The target is a DUF2087 domain-containing protein from Actinomycetota: MERELDAATIVGLLADDYRRRAFAALELGADTIDEVARVSGLHARRVAKAVGRLAEAGLVVDAAGSLHIIGAAFQRAARVALARPASTEHDDLPDQARRVMAAFVSDGRLNAIPTALGKRMVILDWLAQDFAPGRRYSEQDVNLVIGKRHPDTAALRRYLIDHEFLAREAGEYWRIGGSTAG

The starting design is a 65-residue, three-helix minibinder: SSEEEEKRGDERFRELAEQFVAFLFANVDDEKKREGLVTKALMKYASGNAEAGEAYMREMMKEYA

This is the structural model for those sequences.
């Protein structure tokens, strides 16, 4: 049974310096062991070993003495990585907020500020949970709280005010919106 | 060591790639465009290193956010 390559396996195969350098030479058009050695600067024996491992994995093929990258392996890996699990979707909307969080938040940190308003509101609600209702914060405190999540504290602080998650008066901030944290 | 830092870079790339895929479903509706972006991220890693692949993915997440 032939094993299908996924993105993690490709990354693991190319994590080795020799295999990655041999692969790069193949990408540049080298198609024999000797040409790969010349382009990569690797000794031919190392190239043969590296290419052999790439061929065993299905990234490279030797067709009539000519080495070729199997470009389709990358496309298949991309399609597999993009395959969704069997859906348990409901008509209700809670799953959208979960999808936004998965896309924008990793290990409790925000990777990018959404430009779409609906997605940004999900993120702002999540950020608002870091602020205790009934507590007053200085601007510096707000920046420290937000900064644990994302470095662009000024933009997020403005969004939190503009979309009525926080209120501001006389240098003090406090929470006025967002979901209750239970 | 330099070898352990490289392994951590590869692990970081894989973790970011998982988030990148989730991001693409949330922000890019075109199936062909999503596939192309993932393929290019893998090719950036293949021709460079984990850092090159990460840089590409982070740039695309800024562009499509």
């Amino acid at each position: 049974m032939e094993r299908e390559l996924d993105a993690a396996t490709i990354v693991g195969l190319l994590a080795d310096d020799y295999r990655r350098r041999a692969f790069a030479a193949l990408e540049l058009g080298a198609d024999t062991i000797d040409e790969v050695a010349r382009v990569s600067g690797l000794h031919a024996r190392r190239v043969a070993k590296a290419v052999g491992r790439l061929a065993e994995a299905g990234l490279v093929v030797d067709a009539a003495g000519s080495l070729h990258i199997i470009g389709a392996a990358f496309q298949r890996a991309a399609r597999v990585a993009l395959a969704r699990p069997a859906s348990t979707e409901h008509d209700d909307l809670p799953d959208q907020a979960r999808r936004v969080m998965a896309a924008f938040v990793s290990d409790g940190r925000l990777n990018a500020i959404p430009t779409a308003l609906g997605k940004r509101m999900v993120i702002l609600d999540w950020l608002a949970q870091d602020f205790a209702p009934g507590r007053r914060y200085s601007e510096q405190d707000v920046n420290l709280v937000i900064g644990k999540r994302h470095p662009d504290t000024a933009a997020l602080r403005r969004y939190l005010i503009d979309h009525e998650f926080l209120a501001r008066e006389a240098g003090e901030y406090w929470r006025i919106g967002g979901s209750t944290a239970g | 060591s330099s070898e352990e830092e490289e392994k951590r870079g590869d692990e970081r790339f894989r973790e970011l790639a998982e988030q990148f895929v989730a991001f693409l479903f949330a922000n890019v509706d075109d199936e062909k465009k999503r596939e192309g972006l993932v393929t290019k991220a893998l090719m950036k890693y293949a021709s460079g290193n984990a850092e090159a692949g990460e840089a590409y993915m982070r740039e695309m997440m800024k562009e499509y956010a």

The site is mostly helical. Small target alanines (Ala7, Ala15, Ala24, Ala77, Ala78) lie among the larger hydrophobic side chains of Val11, Leu14, Phe23, Phe74 and Leu82, with charges supplied by Asp16, Asp17, Arg20, Glu27 and Arg79. Another stretch offers Phe104 and the polar Ser106, Asn111 and Lys119. All structures and outcomes here are computed predictions, not measurements.

The first candidate combines Arg14Trp in helix 1 with Glu35Ser in helix 2. The starting design cannot be placed reliably on the target, so neither original residue has known contacts. When binding is evaluated, the pair is predicted to hurt it. The variant's placement is also uncertain, and neither mutation can be blamed individually.

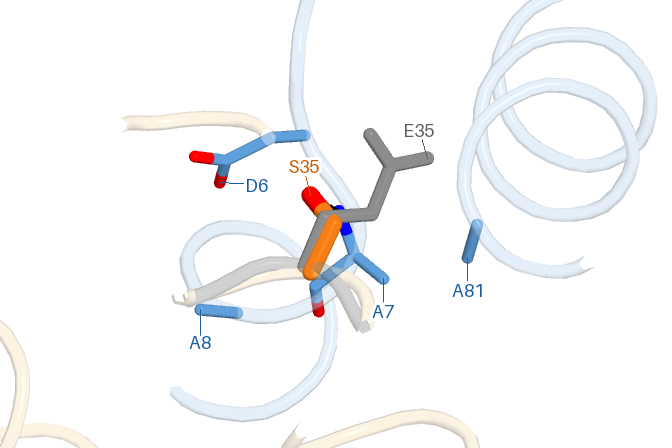
Glu35Ser near target Asp6, Ala7, Ala8 and Ala81, with the starting binder overlaid on the variant's pose, the old side chain gray, the new one orange and target residues blue. Throughout, dashed lines are the polar contacts of just the one model drawn; the text goes by what most predictions agree on, which may be fewer bonds.

Thr39Ile replaces a helix 2 threonine, whose partners are likewise unknown, with a larger nonpolar residue. Its predicted effect on binding is detrimental. No dependable structure emerges to explain why.

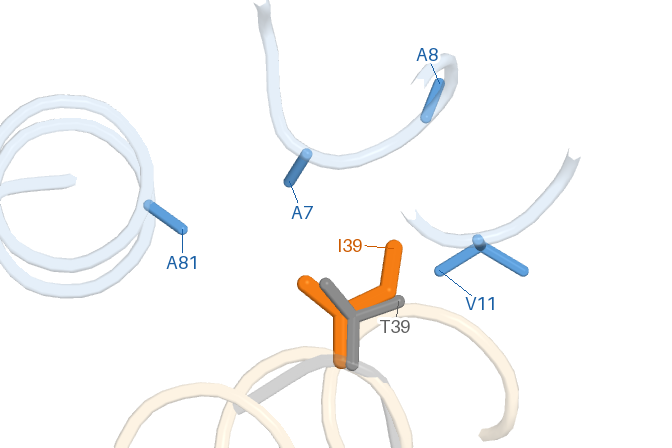
Thr39Ile near target Ala7, Ala8, Val11 and Ala81, with the starting binder overlaid on the variant's pose.

Val21Leu lengthens a hydrophobic side chain in helix 1, again with no established contacts. By the model's reckoning, this variant is a weaker binder than the start, which remains the working design. Its binding mode is unresolved, leaving the cause open.

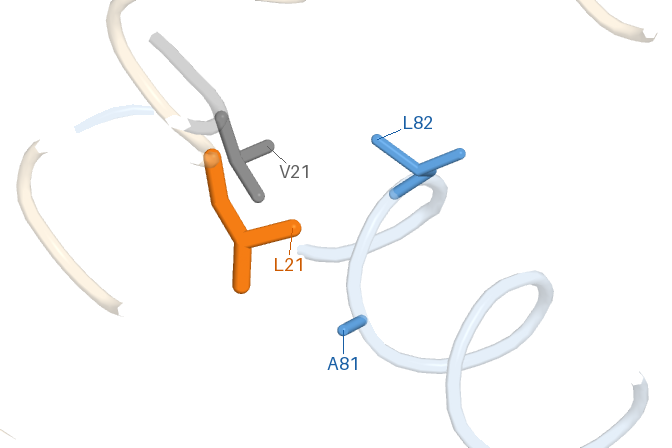
Val21Leu with target Ala81 and Leu82.

The next candidate pairs Asp10Ala in helix 1 with Ser47Thr in helix 2, neither of which has a defined partner beforehand. With both in place, the binder is predicted to far outperform the working design, and it now adopts a clear pose. Ala10 grazes target Val11 and Ala15, while Thr47 rests against target Phe23, Ala24 and Glu27. Removing the aspartate may avoid burying a charge beside nonpolar residues, and threonine's extra methyl may improve packing, but their contributions cannot be separated. Both mutations enter the working design.

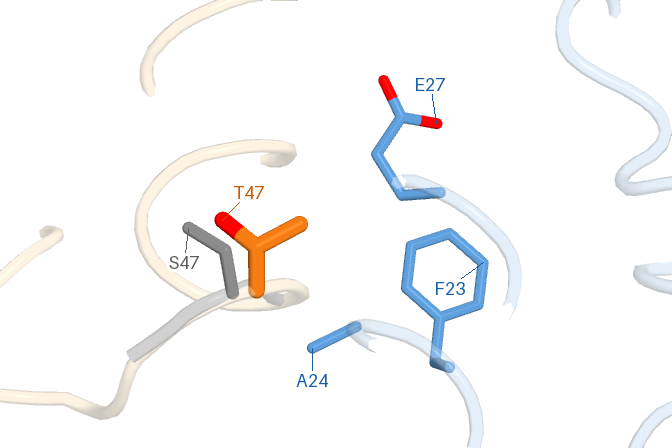
Ser47Thr with target Phe23, Ala24 and Glu27.

Met43Ala shortens a helix 2 residue that lies against target Phe23 and Phe74. Versus the working design, the variant is expected to be a much weaker binder. It no longer settles into a reliable position, probably because alanine cannot reach the two aromatic rings as the long, flexible methionine does.

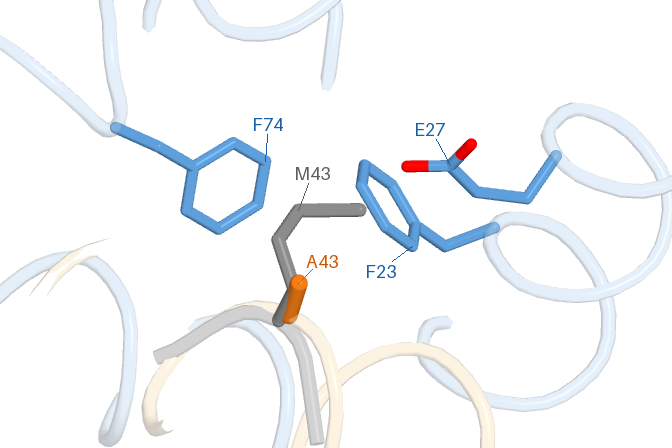
Met43Ala with target Phe23, Glu27 and Phe74.

Val38Ser alters a helix 2 residue in contact with target Ala78 and Leu82. On evaluation, the mutation badly hurts predicted binding, and the pose becomes uncertain. A small hydroxyl-bearing side chain is likely a poor substitute for valine on this nonpolar patch.

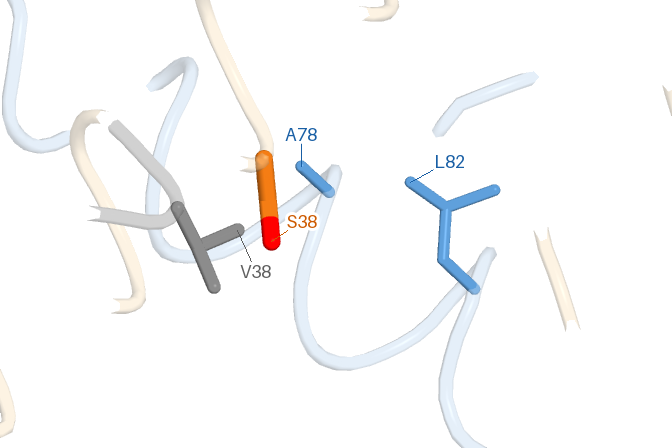
Val38Ser with target Ala78 and Leu82.

Met61Leu falls in helix 3, where the methionine makes no consistent contact with the target. The computed effect on binding is strongly detrimental, and the binder can no longer be placed with confidence. Interface contacts do not explain this. One possibility is that branched leucine disturbs the packing of the binder's own helices.

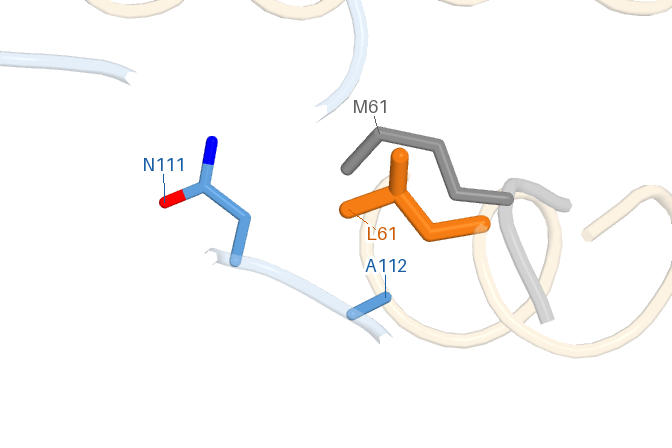
Met61Leu with target Asn111 and Ala112.

Ala17Leu enlarges a helix 1 residue that also lacks a regular target partner. The model rates this variant a far stronger binder than the working design. Leu17 only brushes target Ala7, while binder Glu6 gains a contact with target Ala15. So light a touch hardly accounts for the gain, and leucine may also steady the helical bundle in a shape that suits the site. The mutation is carried forward.

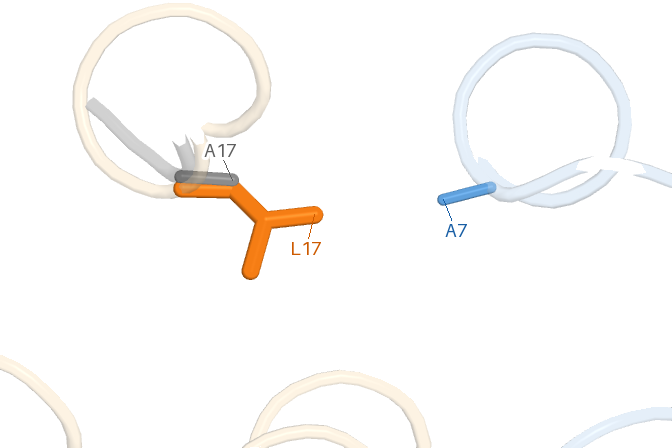
Ala17Leu with target Ala7.

Asn49Gly sits in the loop after helix 2, where the asparagine makes glancing contact with target Arg20. With glycine in place, the binder outperforms the working design in the prediction. Gly49 still skims Arg20, and binder Leu42 gains packing against target Ala77. Meanwhile, binder Gln19 loses its packing against target Asn111, and binder Gly48 loses a backbone hydrogen bond to Arg20. That exchange is no obvious gain, so the benefit may come from glycine's ability to adopt the backbone angles of a tight turn. Gly49 joins the working design.

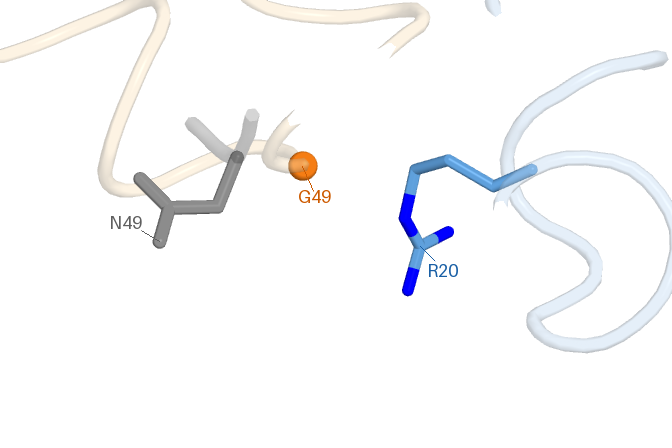
Asn49Gly with target Arg20.

Glu35Val replaces a helix 2 glutamate that lies against target Arg79 and forms a salt bridge with it. Versus the working design, the variant is predicted to be about an equally good binder. Val35 touches both Arg79 and target Leu82, so added hydrophobic contact may offset the lost charge pair. The working design keeps Glu35.

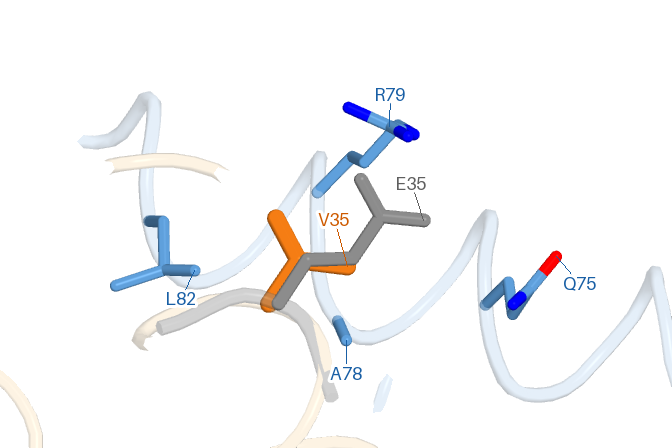
Glu35Val with target Gln75, Ala78, Arg79 and Leu82.

Leu42His and Tyr45Trp come together in helix 2. Leu42 nestles among target Ala7, Phe74 and Ala77. Tyr45 leans on target Val11 and Leu14 and hydrogen-bonds to the backbone of Val11 and Ala15. When evaluated, the pair severely hurts modelled binding and leaves no trustworthy pose. Histidine brings polarity into a hydrophobic spot, while tryptophan adds bulk and lacks tyrosine's hydroxyl. Either or both could be responsible.

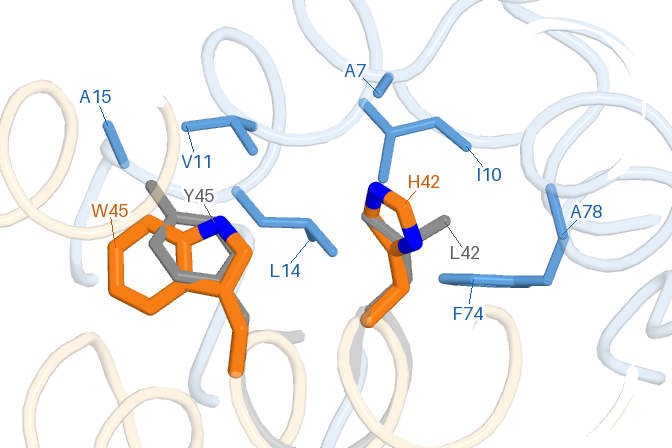
Leu42His and Tyr45Trp with target Ala7, Ile10, Val11, Leu14, Ala15, Phe74 and Ala78.

Another candidate introduces two aromatics, Glu18Trp in helix 1 and Thr39Phe in helix 2. Glu18 has no persistent target contact, whereas Thr39 meets target Phe74 and Gln75. The predicted effect on binding is unfavorable. Trp18 reaches target Ala81 and Arg84, and Phe39 keeps the threonine's partners, so lost contacts are not the explanation. The rings may fit awkwardly, or the glutamate's charge may be missed.

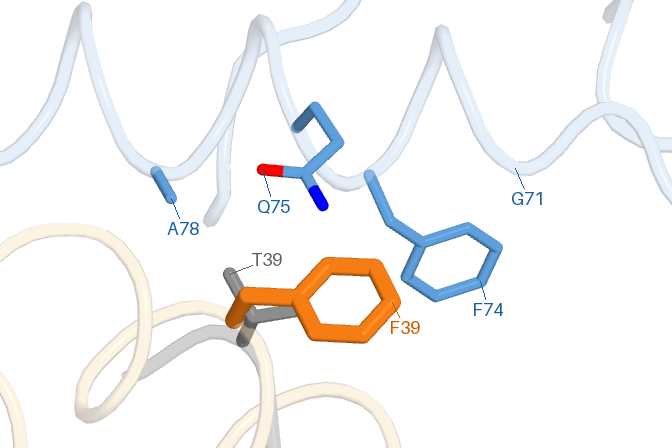
Thr39Phe with target Gly71, Phe74, Gln75 and Ala78.

Leu17Tyr and Leu42Val enlarge one leucine and shrink another. Leu17 lightly touches target Ala7, and Leu42 contacts target Ala7, Phe74 and Ala77. By the model's reckoning, the variant is a far weaker binder than the working design. The pose shifts, with Tyr17 against target Ala7 and Ala81 and Val42 against target Ile10 and Phe74. Binder Glu6 moves to target Gly12 and Leu13, giving up its contact with Ala15 and its hydrogen bond to the Asp17 backbone. Binder Glu5 takes its place near the like-charged target Asp16. Redistributing bulk plausibly seats the helices less well, though neither mutation is tested alone.

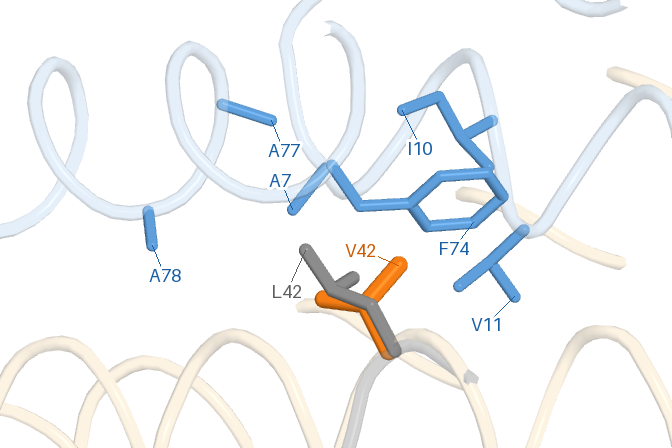
Leu42Val with target Ala7, Ile10, Val11, Phe74, Ala77 and Ala78.

Phe23Met and Asn27Trp change the end of helix 1. The binder's Phe23 presses on target Ala103 and Phe104, while Asn27 touches Phe104 and hydrogen-bonds to target Lys119. With these mutations in place, the binder is predicted to fall far short of the working design, and its position becomes ill-defined. Losing the aromatic pairing, replacing a compact hydrogen-bonding group with a large ring, or both may disrupt this patch.

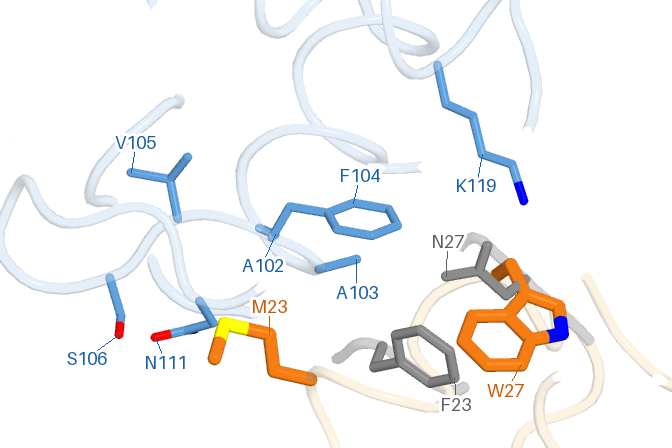
Phe23Met and Asn27Trp, with the variant overlaid on the earlier design's pose, near target Ala102, Ala103, Phe104, Asn111 and Lys119.

Gln19Thr shortens a helix 1 residue that hydrogen-bonds to target Ser106 and Asn111. Versus the working design, the variant is expected to bind about equally well. Thr19 sits against Ser106 without those bonds, and binder Met61 gains contact with Asn111. The new packing may compensate, or the bonds may offer little advantage over bonds to water. Gln19 stays.

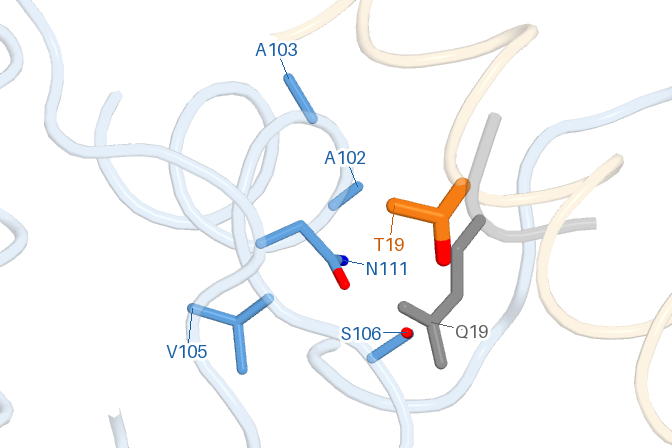
Gln19Thr with target Ala102, Ala103, Val105, Ser106 and Asn111.

The best design of the series carries Asp10Ala, Ala17Leu, Ser47Thr and Asn49Gly. It has a confidently modelled interface and is predicted to bind far better than the start.

Its sequence is: SSEEEEKRGAERFRELLEQFVAFLFANVDDEKKREGLVTKALMKYATGGAEAGEAYMREMMKEYA

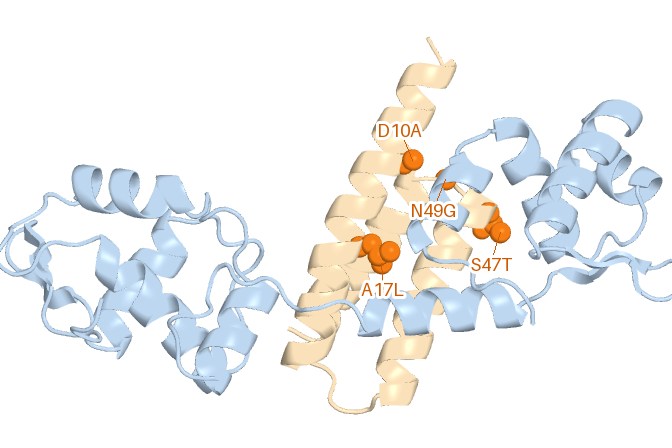
The whole final complex, with the target pale blue, the binder pale orange and the side chains that differ from the start as orange spheres.

For this target, the predictions favor a binder whose helix 2 presents a closely fitted hydrophobic face. That means valine at 38 for target Ala78 and Leu82, leucine at 42 for target Ala7, Phe74 and Ala77, and a long nonpolar side chain at 43 for target Phe23 and Phe74. Binder Tyr45 adds packing and hydrogen bonds to the target backbone, while binder Phe23 and Asn27 engage target Phe104 and Lys119. The predictions also favor small, uncharged Ala10 together with Thr47. The evidence for positions 10, 23, 27, 42, 45 and 47 comes only from paired mutations.

Residues with little direct contact matter too: the model prefers leucine at 17, glycine at 49 and methionine at 61. The polar contacts at binder positions 19 and 35 appear negotiable, since threonine and valine, respectively, do about as well. The predictions argue against shrinking the central hydrophobic residues or making them polar, and against adding large aromatics simply to touch more of the target.